# Mutating a nanobody against the sheet face of a plant cystatin

The nanobody in this series covers a surface made mostly of β-strands, with adjoining loops and a short stretch of helix, on a cystatin domain-containing protein from Pentapetalae. The strands mix aromatic, polar and charged side chains, the loops add acidic residues, and the helix adds basic ones.

Target sequence: MESGDTGGVTVHSAILIKAKERYLTGGHEPGWKAVPTNDPEVQDAANHAVKSIQKRSNSLSPYELLEVLLAKAKVIEDYARFELLVKLRRGIKEEKFRVEVNKYIEGKFFLNQFEQDHS

Starting nanobody: QWQLVESGGGLVQAGGSLRLSCTASGFTVSNALMGWYRQTAGNEREWVAFINTYDGTLYADSVEGRFTISRDNAKNTVYLQMNSLKPEDTAVYYCAARRPFHSDDDPGFYWGQGTPVTVSS

Folding the sequences together gives this model.
């Protein structure tokens, strides 16, 4: 086909871009913001958390992400931090976990902590 | 209160190795995000490595393959094993700890006082 295919432009995190704009103009550190649970970055963070939880387990019973129940995000200079409440299935059990996941500008995710939510 | 005490810094020749230690009090290292940062004069602290509460690790590109972060829960201590040291690794190294999920007023990490590392050429 014709020239003009510059390849895909990697989209930087919308959360990071918006927070950087506020940082440059506002002078205050950004706080936590609620984010739609269906936001693609929230879903990506949740999937990373599930994979990381799976790797910590003995891998005999896989976890399945059923739903992100709540999501909030905070921007720290060069990365986004997500706090999510997720509902997982393992076998016949449904369990809820609170997860904290960083997303770095390079697109790497890192699960900081998870804990079972019994509420 | 959370306290962190680094040790193990010193002078080492390029190509050498050094192991830094960070002993925590007031909390259990396995319940925190632990990490190492480093700083040269006049610059912001640069992230080096993290270890999460489940032994997952992440490294800065500049140290991956040369540095290893680890944890000894019995000693409530986090280590940074630094191999194949280069003069550009010269810095004050800080242990860092952060309470996950403690977010609304959390300014980020709790810091130790730092341990200086000098890598001579």
């Amino acid at each position: 086909m014709e020239s003009g295919d510059t390849g895909g432009v990697t989209v930087h995190s919308a959360i990071l871009i918006k927070a950087k704009e506020r940082y440059l103009t506002g002078g205050h550190e950004p706080g936590w913001k609620a984010v739609p649970t269906n936001d693609p970055e929230v879903q990506d963070a949740a999937n990373h958390a599930v994979k990381s939880i799976q790797k910590r387990s003995n891998s005999l019973s896989p976890y399945e992400l059923l739903e992100v129940l709540l999501a909030k995000a905070k921007v720290i200079e060069d990365y986004a931090r997500f706090e999510l409440l997720v509902k997982l299935r393992r076998g016949i059990k449904e369990e809820k976990f609170r997860v904290e996941v960083n997303k770095y500008i390079e697109g790497k995710f890192f699960l900081n902590q998870f804990e079972q939510d019994h509420s | 209160q959370w306290q962190l005490v680094e040790s193990g810094g010193g002078l080492v020749q390029a190509g050498g190795s050094l192991r830094l230690s960070c002993t925590a009090s007031g909390f259990t290292v396995s319940n925190a995000l632990m990490g190492w940062y480093r700083q040269t004069a006049g610059n912001e602290r640069e992230w080096v490595a993290f270890i999460n509460t489940y032994d997952g690790t992440l490294y800065a590109d500049s140290v991956e393959g040369r540095f290893t972060i680890s944890r000894d829960n019995a000693k409530n201590t986090v280590y940074l094993q630094m191999n194949s040291l280069k003069p550009e690794d010269t810095a004050v190294y800080y242990c860092a700890a952060r309470r996950p999920f403690h977010s609304d007023d959390d300014p980020g990490f709790y810091w130790g006082q730092g341990t200086p590392v000098t890598v001579s050429s």

All structures and outcomes here are computed, so each change in binding is a prediction rather than a measurement. Every mutant is compared with the reference, the best design so far, which at first is the starting nanobody. Residues are numbered sequentially along each chain, without an antibody numbering scheme.

## Asn52→Asp

Asn52→Asp, in CDR2, is predicted to impair binding. The asparagine rests against target Phe110 and hydrogen-bonds to the backbone of target Leu111, whereas the mutant cannot be placed reliably on the target. Aspartate has nearly the same shape, but its charged side chain cannot donate a hydrogen bond, which may be the difficulty.

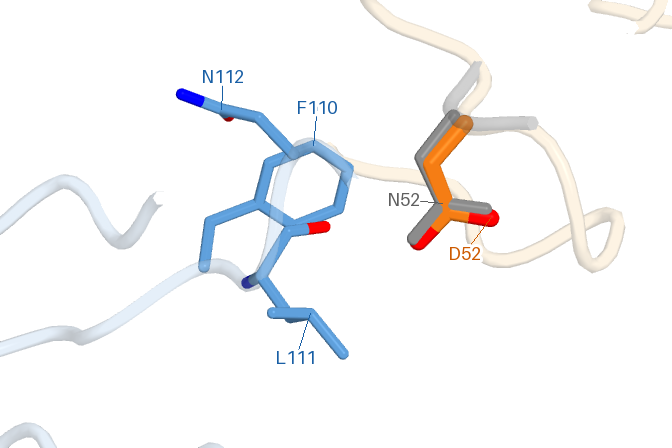
Asn52→Asp laid onto the reference pose, with the old side chain in gray, the new one in orange, and target Phe110, Leu111 and Asn112 in blue. The close-ups each come from a single predicted structure, whose polar contacts are dashed; the description keeps to bonds found in a majority of the models.

## Asp104→Ile

The modelled interface deteriorates with Asp104→Ile in CDR3. The aspartate has no lasting contact with the target, yet the isoleucine mutant lacks a dependable binding mode. The contacts do not explain this result.

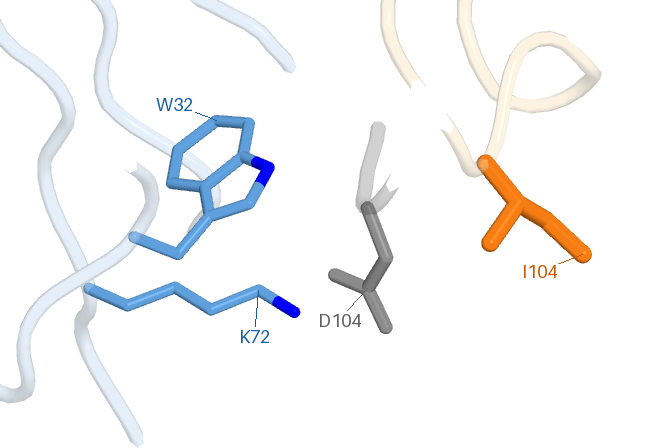
Asp104→Ile, shown with target Trp32 and Lys72.

## Leu58→Asp

Leu58→Asp, in CDR2, is predicted to be harmful. Leucine lies against target Tyr104, Lys108 and Phe110, and with aspartate the arrangement of the complex becomes uncertain. A short carboxylate probably covers the two aromatic rings poorly and is costly to remove from water, even with a lysine nearby.

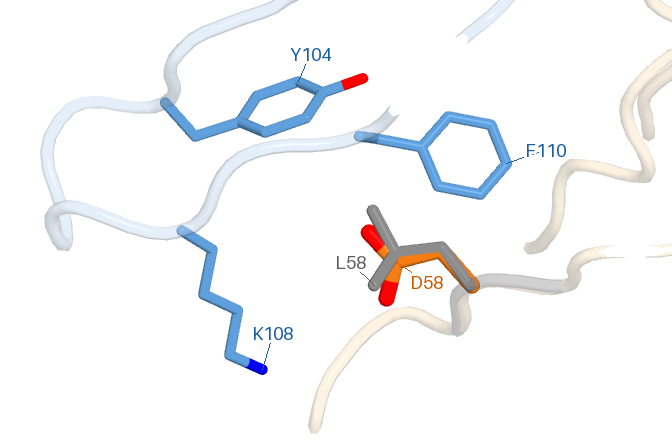
Leu58→Asp overlaid on the reference pose, beside target Tyr104, Lys108 and Phe110.

## Phe101→Tyr

Adding a hydroxyl through Phe101→Tyr is predicted to weaken binding. This CDR3 phenylalanine nestles among target Glu83, Arg98, Val99, Glu100, Gln113, Phe114 and Glu115, with a backbone hydrogen bond to Glu100. No convincing complex emerges for tyrosine, suggesting that the site has little room for an extra polar group at the ring's tip.

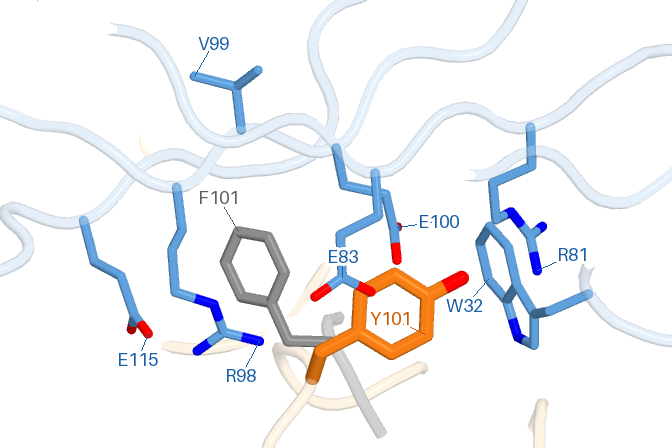
Phe101→Tyr laid onto the reference pose, among target residues including Arg81, Glu83, Arg98 and Glu100.

## Phe101→Asp

Phe101→Asp is predicted to impair binding. It removes the ring that spans the target's strands, and the nanobody's placement becomes unreliable. It would also bring a negative charge near target Glu83, Glu100 and Glu115, so repulsion may add to the loss of packing.

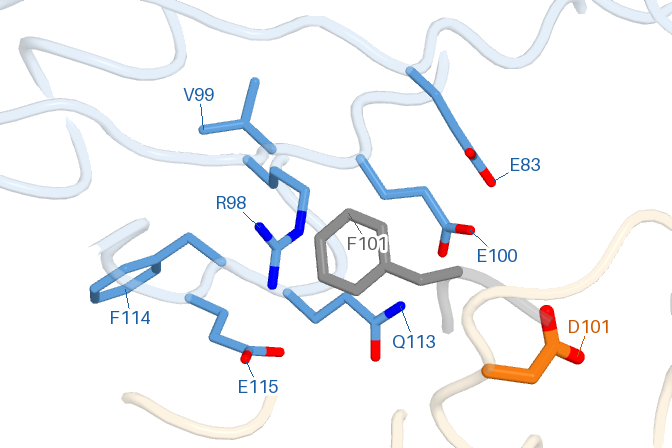
Phe101→Asp, with target Glu83, Arg98, Glu100 and Glu115 among the residues drawn.

## Gly56→Ile

With Gly56→Ile in CDR2, the modelled interface deteriorates. Glycine only grazes target Phe110, and a larger hydrophobic residue might seem a way to extend that contact, but the mutant has no well-defined fit. A bulky nonpolar group may suit this spot poorly.

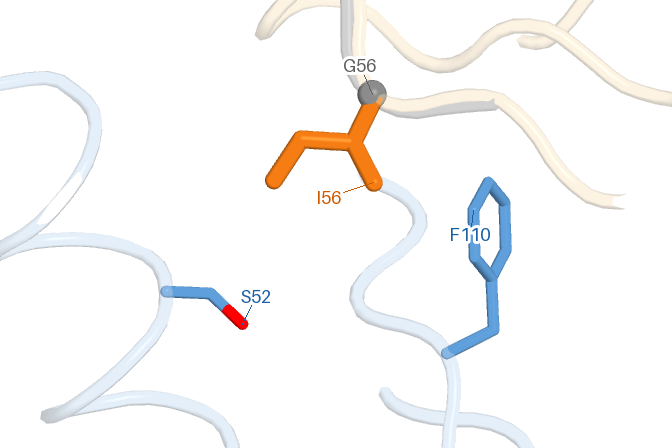
Gly56→Ile superimposed on the reference pose, near target Ser52 and Phe110.

## Arg98→Trp

Arg98→Trp, in the nanobody's CDR3, is predicted to be harmful. The arginine forms a salt bridge with target Glu100 while lying against the like-charged target Arg81. Tryptophan would remove both the repulsion and the salt bridge, and it yields no trustworthy complex. A large, rigid, neutral ring may be a poor match for this charged pair.

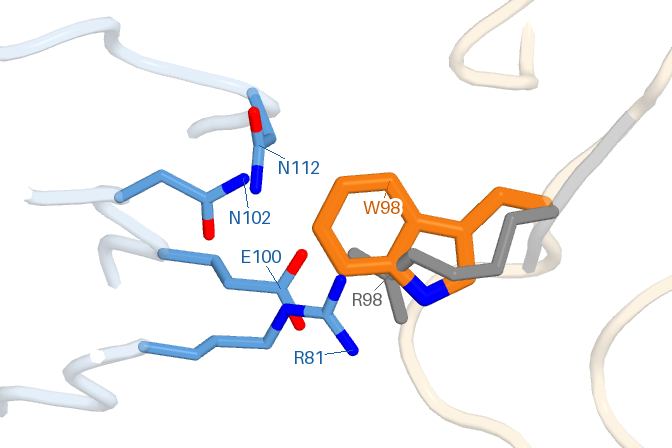
Arg98→Trp laid onto the reference pose, with target Arg81, Glu100, Asn102 and Asn112.

## Phe101→Asn

Predicted binding weakens with Phe101→Asn. The phenylalanine's broad contact with the sheet gives way to an uncertain placement. Because asparagine is neutral, charge repulsion alone cannot account for the sensitivity of this position, and the missing ring probably matters.

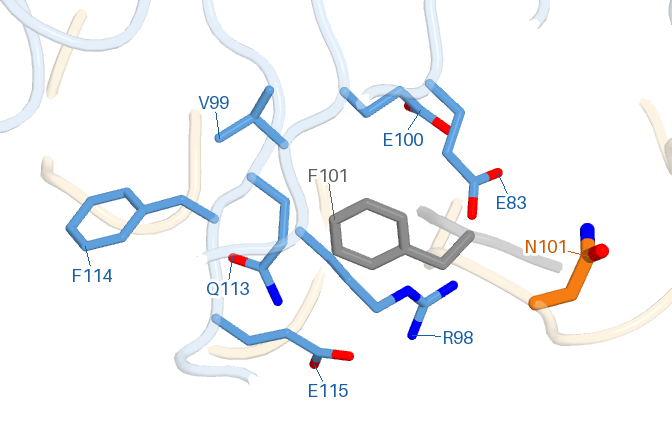
Phe101→Asn overlaid on the reference pose, amid target residues including Glu83, Val99, Glu100 and Gln113.

## Phe101→Ser

Phe101→Ser is predicted to be harmful, and the mutant finds no reliable seat on the target. Serine is probably too small to reach across target Arg98, Val99 and Glu100 as phenylalanine does. Even charged side chains have nonpolar stems against which a ring can rest.

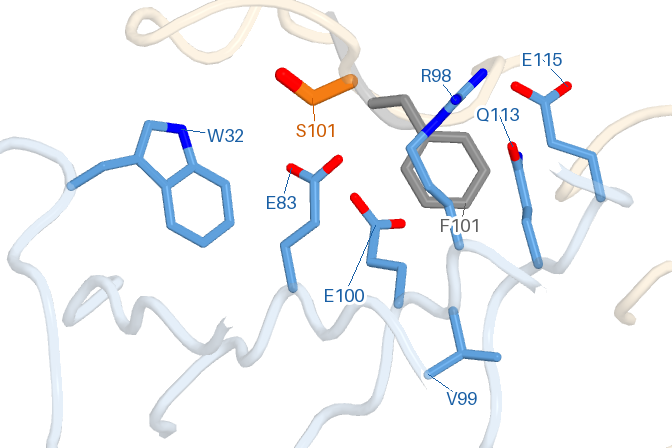
Phe101→Ser, with surrounding target residues including Trp32, Arg98, Val99 and Glu100.

## Phe101→Val

The modelled interface deteriorates with Phe101→Val. Valine keeps the position hydrophobic, but no dependable arrangement replaces the ring's contacts. Taken together, the substitutions suggest that the site needs the size, flatness and nonpolar edge of phenylalanine. The starting nanobody remains the reference.

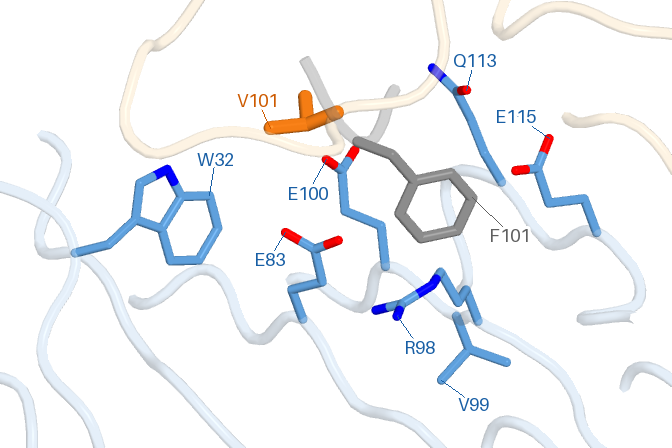
Phe101→Val, drawn with target residues including Glu83, Val99, Gln113 and Glu115.

## Gly56→Asp

Gly56→Asp is predicted to improve binding. Where glycine merely brushed target Phe110, aspartate sits against the ring and forms salt bridges with Lys55 and Arg56 on the target's helix. Nanobody Thr53 loses its hydrogen bond to target Gln113, but the new charge pairing appears to outweigh that loss. The contrast with isoleucine suggests that a side chain is welcome here if its chemistry matches the helix. This mutant becomes the reference.

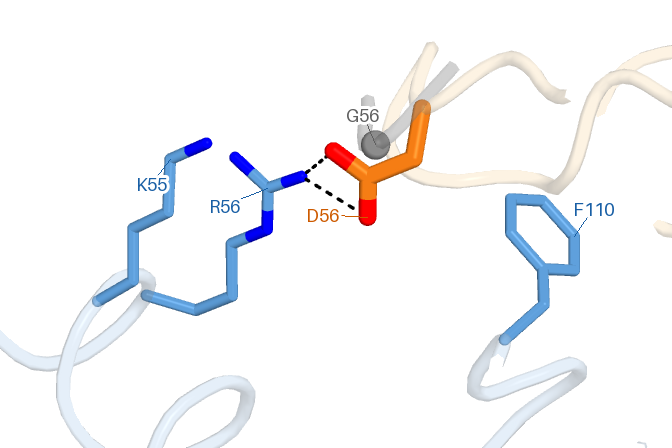
Gly56→Asp, shown with target Lys55, Arg56 and Phe110.

## Asp104→Pro

Asp104→Pro is predicted to be harmless, with no clear gain. In the current reference the aspartate just skims target Trp32, while proline makes no persistent contact. Nanobody Phe101 loses its backbone hydrogen bond to target Glu100, and nanobody Ser103 leaves Trp32. The contacts do not show why these losses cost so little. The mutation is not kept.

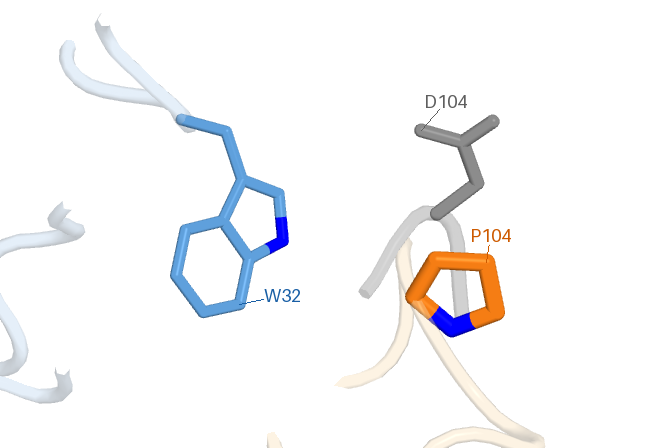
Asp104→Pro, shown with target Trp32.

## Leu58→Lys

Leu58→Lys leaves predicted binding about the same. Lysine preserves leucine's contacts with target Tyr104 and Phe110, probably through a long hydrocarbon stem that aspartate lacks, and adds a salt bridge to target Glu106. However, nanobody Asp61 and Glu64 lose their salt bridges with target Lys108, and nanobody Phe50 parts from target Tyr104. Gains and losses seem to cancel, and leucine stays.

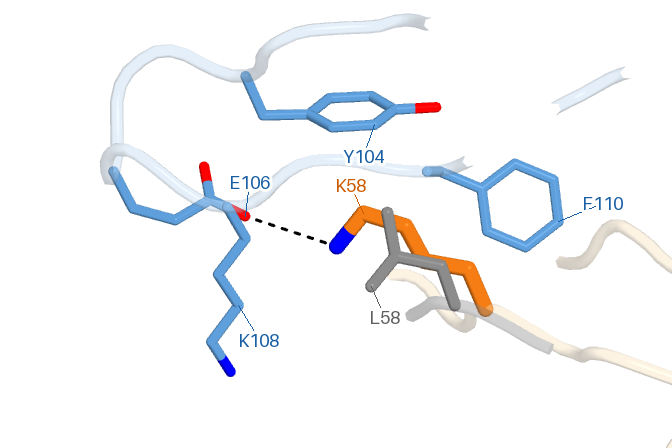
Leu58→Lys beside target Tyr104, Glu106, Lys108 and Phe110.

## Arg98→Glu

The charge reversal Arg98→Glu is predicted to be neutral for binding. Glutamate gives up arginine's salt bridge with target Glu100 and pairs with target Arg81 instead. The nanobody shifts: its Leu33 meets target Phe110, its Asp104 forms a salt bridge with target Lys74, and its Ser103 leaves target Trp32. Either charge can apparently find a partner here, an option that tryptophan lacks. The reference keeps arginine.

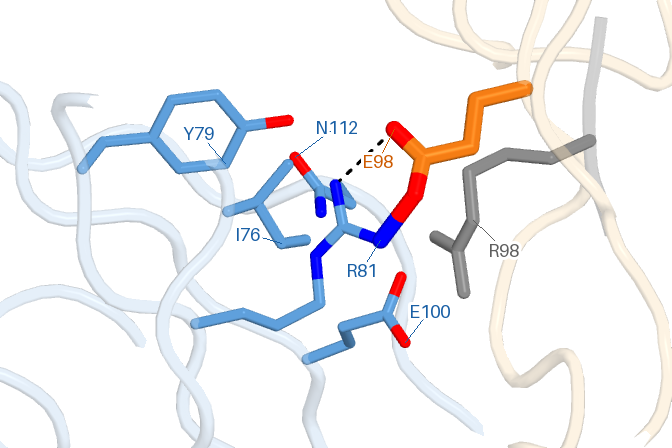
Arg98→Glu, with target Ile76, Tyr79, Arg81, Glu100 and Asn112.

## Asp56→Phe

Asp56→Phe is predicted to weaken binding. It removes the carboxylate that pairs with target Lys55 and Arg56, and the complex can no longer be modelled with confidence. As with isoleucine, hydrophobic bulk seems ill suited to this basic patch, despite the nearby target Phe110. Aspartate is retained.

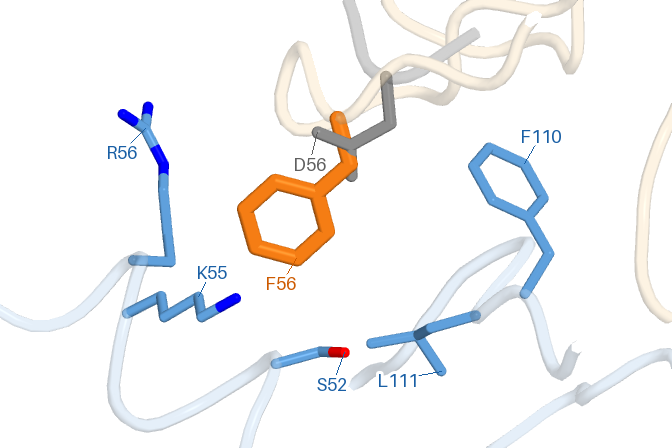
Asp56→Phe near target Ser52, Lys55, Arg56, Phe110 and Leu111.

## Thr53→Lys

Thr53→Lys, in CDR2, is predicted to be helpful. The threonine has no stable target contact in this reference, whereas lysine lies against target Gln113. No new salt bridge appears, so the benefit may come from reach more than from charge. The mutation joins Gly56→Asp in the new reference.

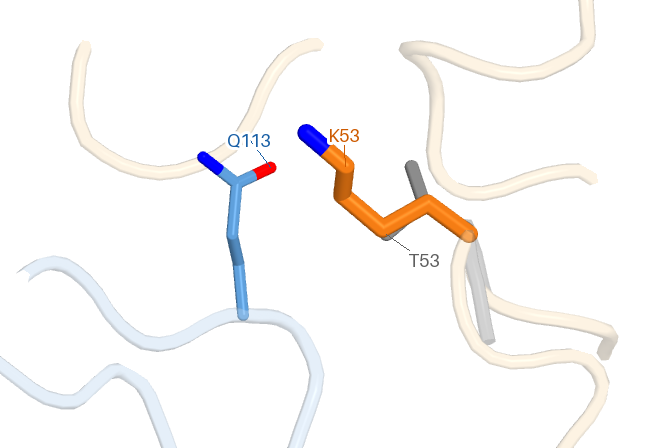
Thr53→Lys, shown with target Gln113.

## Asp104→Ser

The modelled interface deteriorates sharply with Asp104→Ser. Locally little changes: aspartate has no steady partner, and serine only glances off target Lys72. The larger differences lie outside CDR3. Nanobody Lys53 and Tyr54 both lose contact with target Gln113, Tyr54 loses its hydrogen bond to the backbone of target Phe114, and nanobody Asp61 approaches the like-charged target Glu106.

Position 104 may influence the shape of CDR3 and hence how the nanobody sits, but the contacts do not establish why proline is tolerated while serine and isoleucine are not. The reference is unchanged.

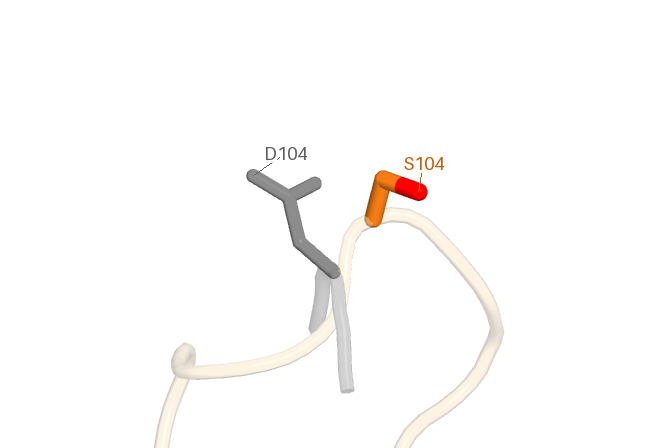
Asp104→Ser, with the reference nanobody laid onto the mutant's pose and no target residue close enough to be drawn.

## Phe50→Val

Phe50→Val, in CDR2, is predicted to strengthen binding greatly. Valine touches the same target residues as phenylalanine, Tyr104 and Phe110, and the new contacts arise in the nanobody's framework. Its Tyr37 hydrogen-bonds to target Tyr79, and its Asp61 gains a backbone hydrogen bond with target Glu106, although this brings two negative charges close.

A plausible reading is that the smaller side chain lets the framework settle against the target while preserving the hydrophobic contact. This mutant becomes the reference.

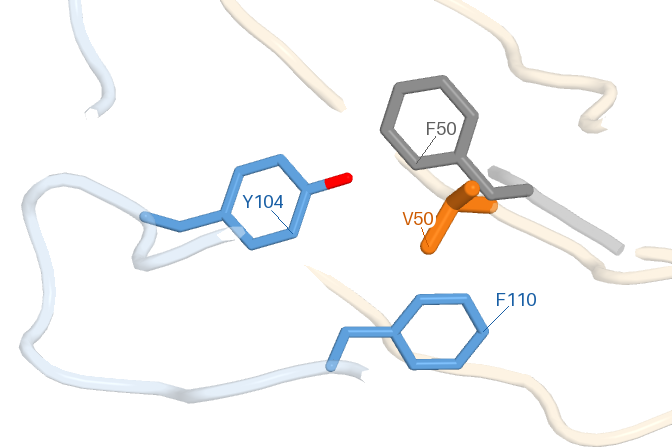
Phe50→Val beside target Tyr104 and Phe110.

## Tyr54→His

Tyr54→His, in CDR2, is predicted to impair binding. Histidine keeps the backbone hydrogen bond to target Arg56 and still leans on Arg56 and Phe114. It loses tyrosine's contact with target Gln113 and the hydrogen bond to the Phe114 backbone, probably because the smaller ring cannot reach as far. A new contact between nanobody Pro100 and target Asn112 does not appear to compensate, and tyrosine stays.

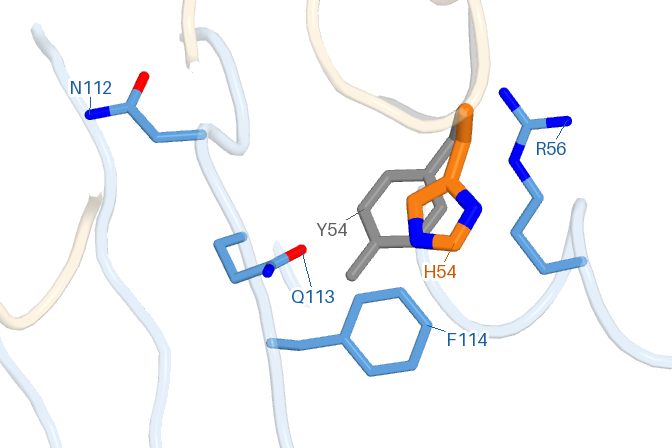
Tyr54→His, with target Arg56, Asn112, Gln113 and Phe114.

## Phe50→Val + Thr53→Lys + Gly56→Asp

The best design of the series carries Phe50→Val + Thr53→Lys + Gly56→Asp. It is predicted to bind far better than the starting nanobody, and its interface is modelled with confidence.

Final nanobody: QWQLVESGGGLVQAGGSLRLSCTASGFTVSNALMGWYRQTAGNEREWVAVINKYDDTLYADSVEGRFTISRDNAKNTVYLQMNSLKPEDTAVYYCAARRPFHSDDDPGFYWGQGTPVTVSS

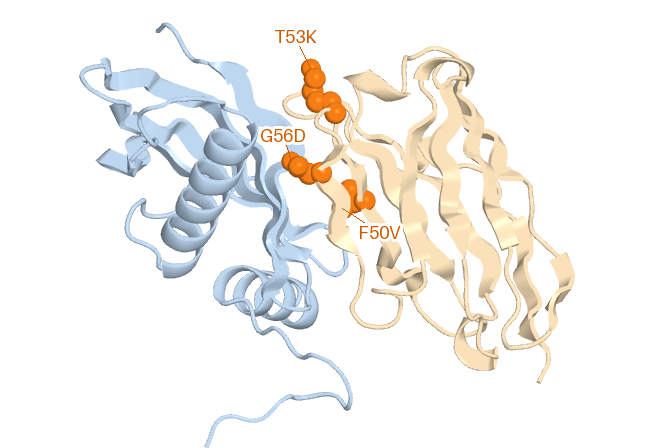
The whole final complex, with the target in pale blue, the nanobody in pale orange, and the side chains that differ from the start as orange spheres.

## What this target wants from a binder

On the target's strands, the predictions favor phenylalanine at nanobody position 101, where smaller residues and even tyrosine fare worse. At nanobody position 98 they accept arginine or glutamate, facing target Glu100 and Arg81, but disfavor tryptophan.

Over target Tyr104 and Phe110, they favor aliphatic surface: a compact valine at nanobody position 50, and leucine or the stem of lysine at 58. Beside the basic helix they favor aspartate at nanobody position 56, and near target Gln113 the reach of lysine at 53. Nanobody Asn52 and Tyr54 are best kept, probably for their hydrogen bonds to the target's backbone.

The predictions argue against hydrophobic bulk at nanobody position 56, aspartate at 52 or 58, and histidine at 54. They also disfavor isoleucine or serine in place of nanobody Asp104, which deserves caution even though it has almost no direct contact with the target.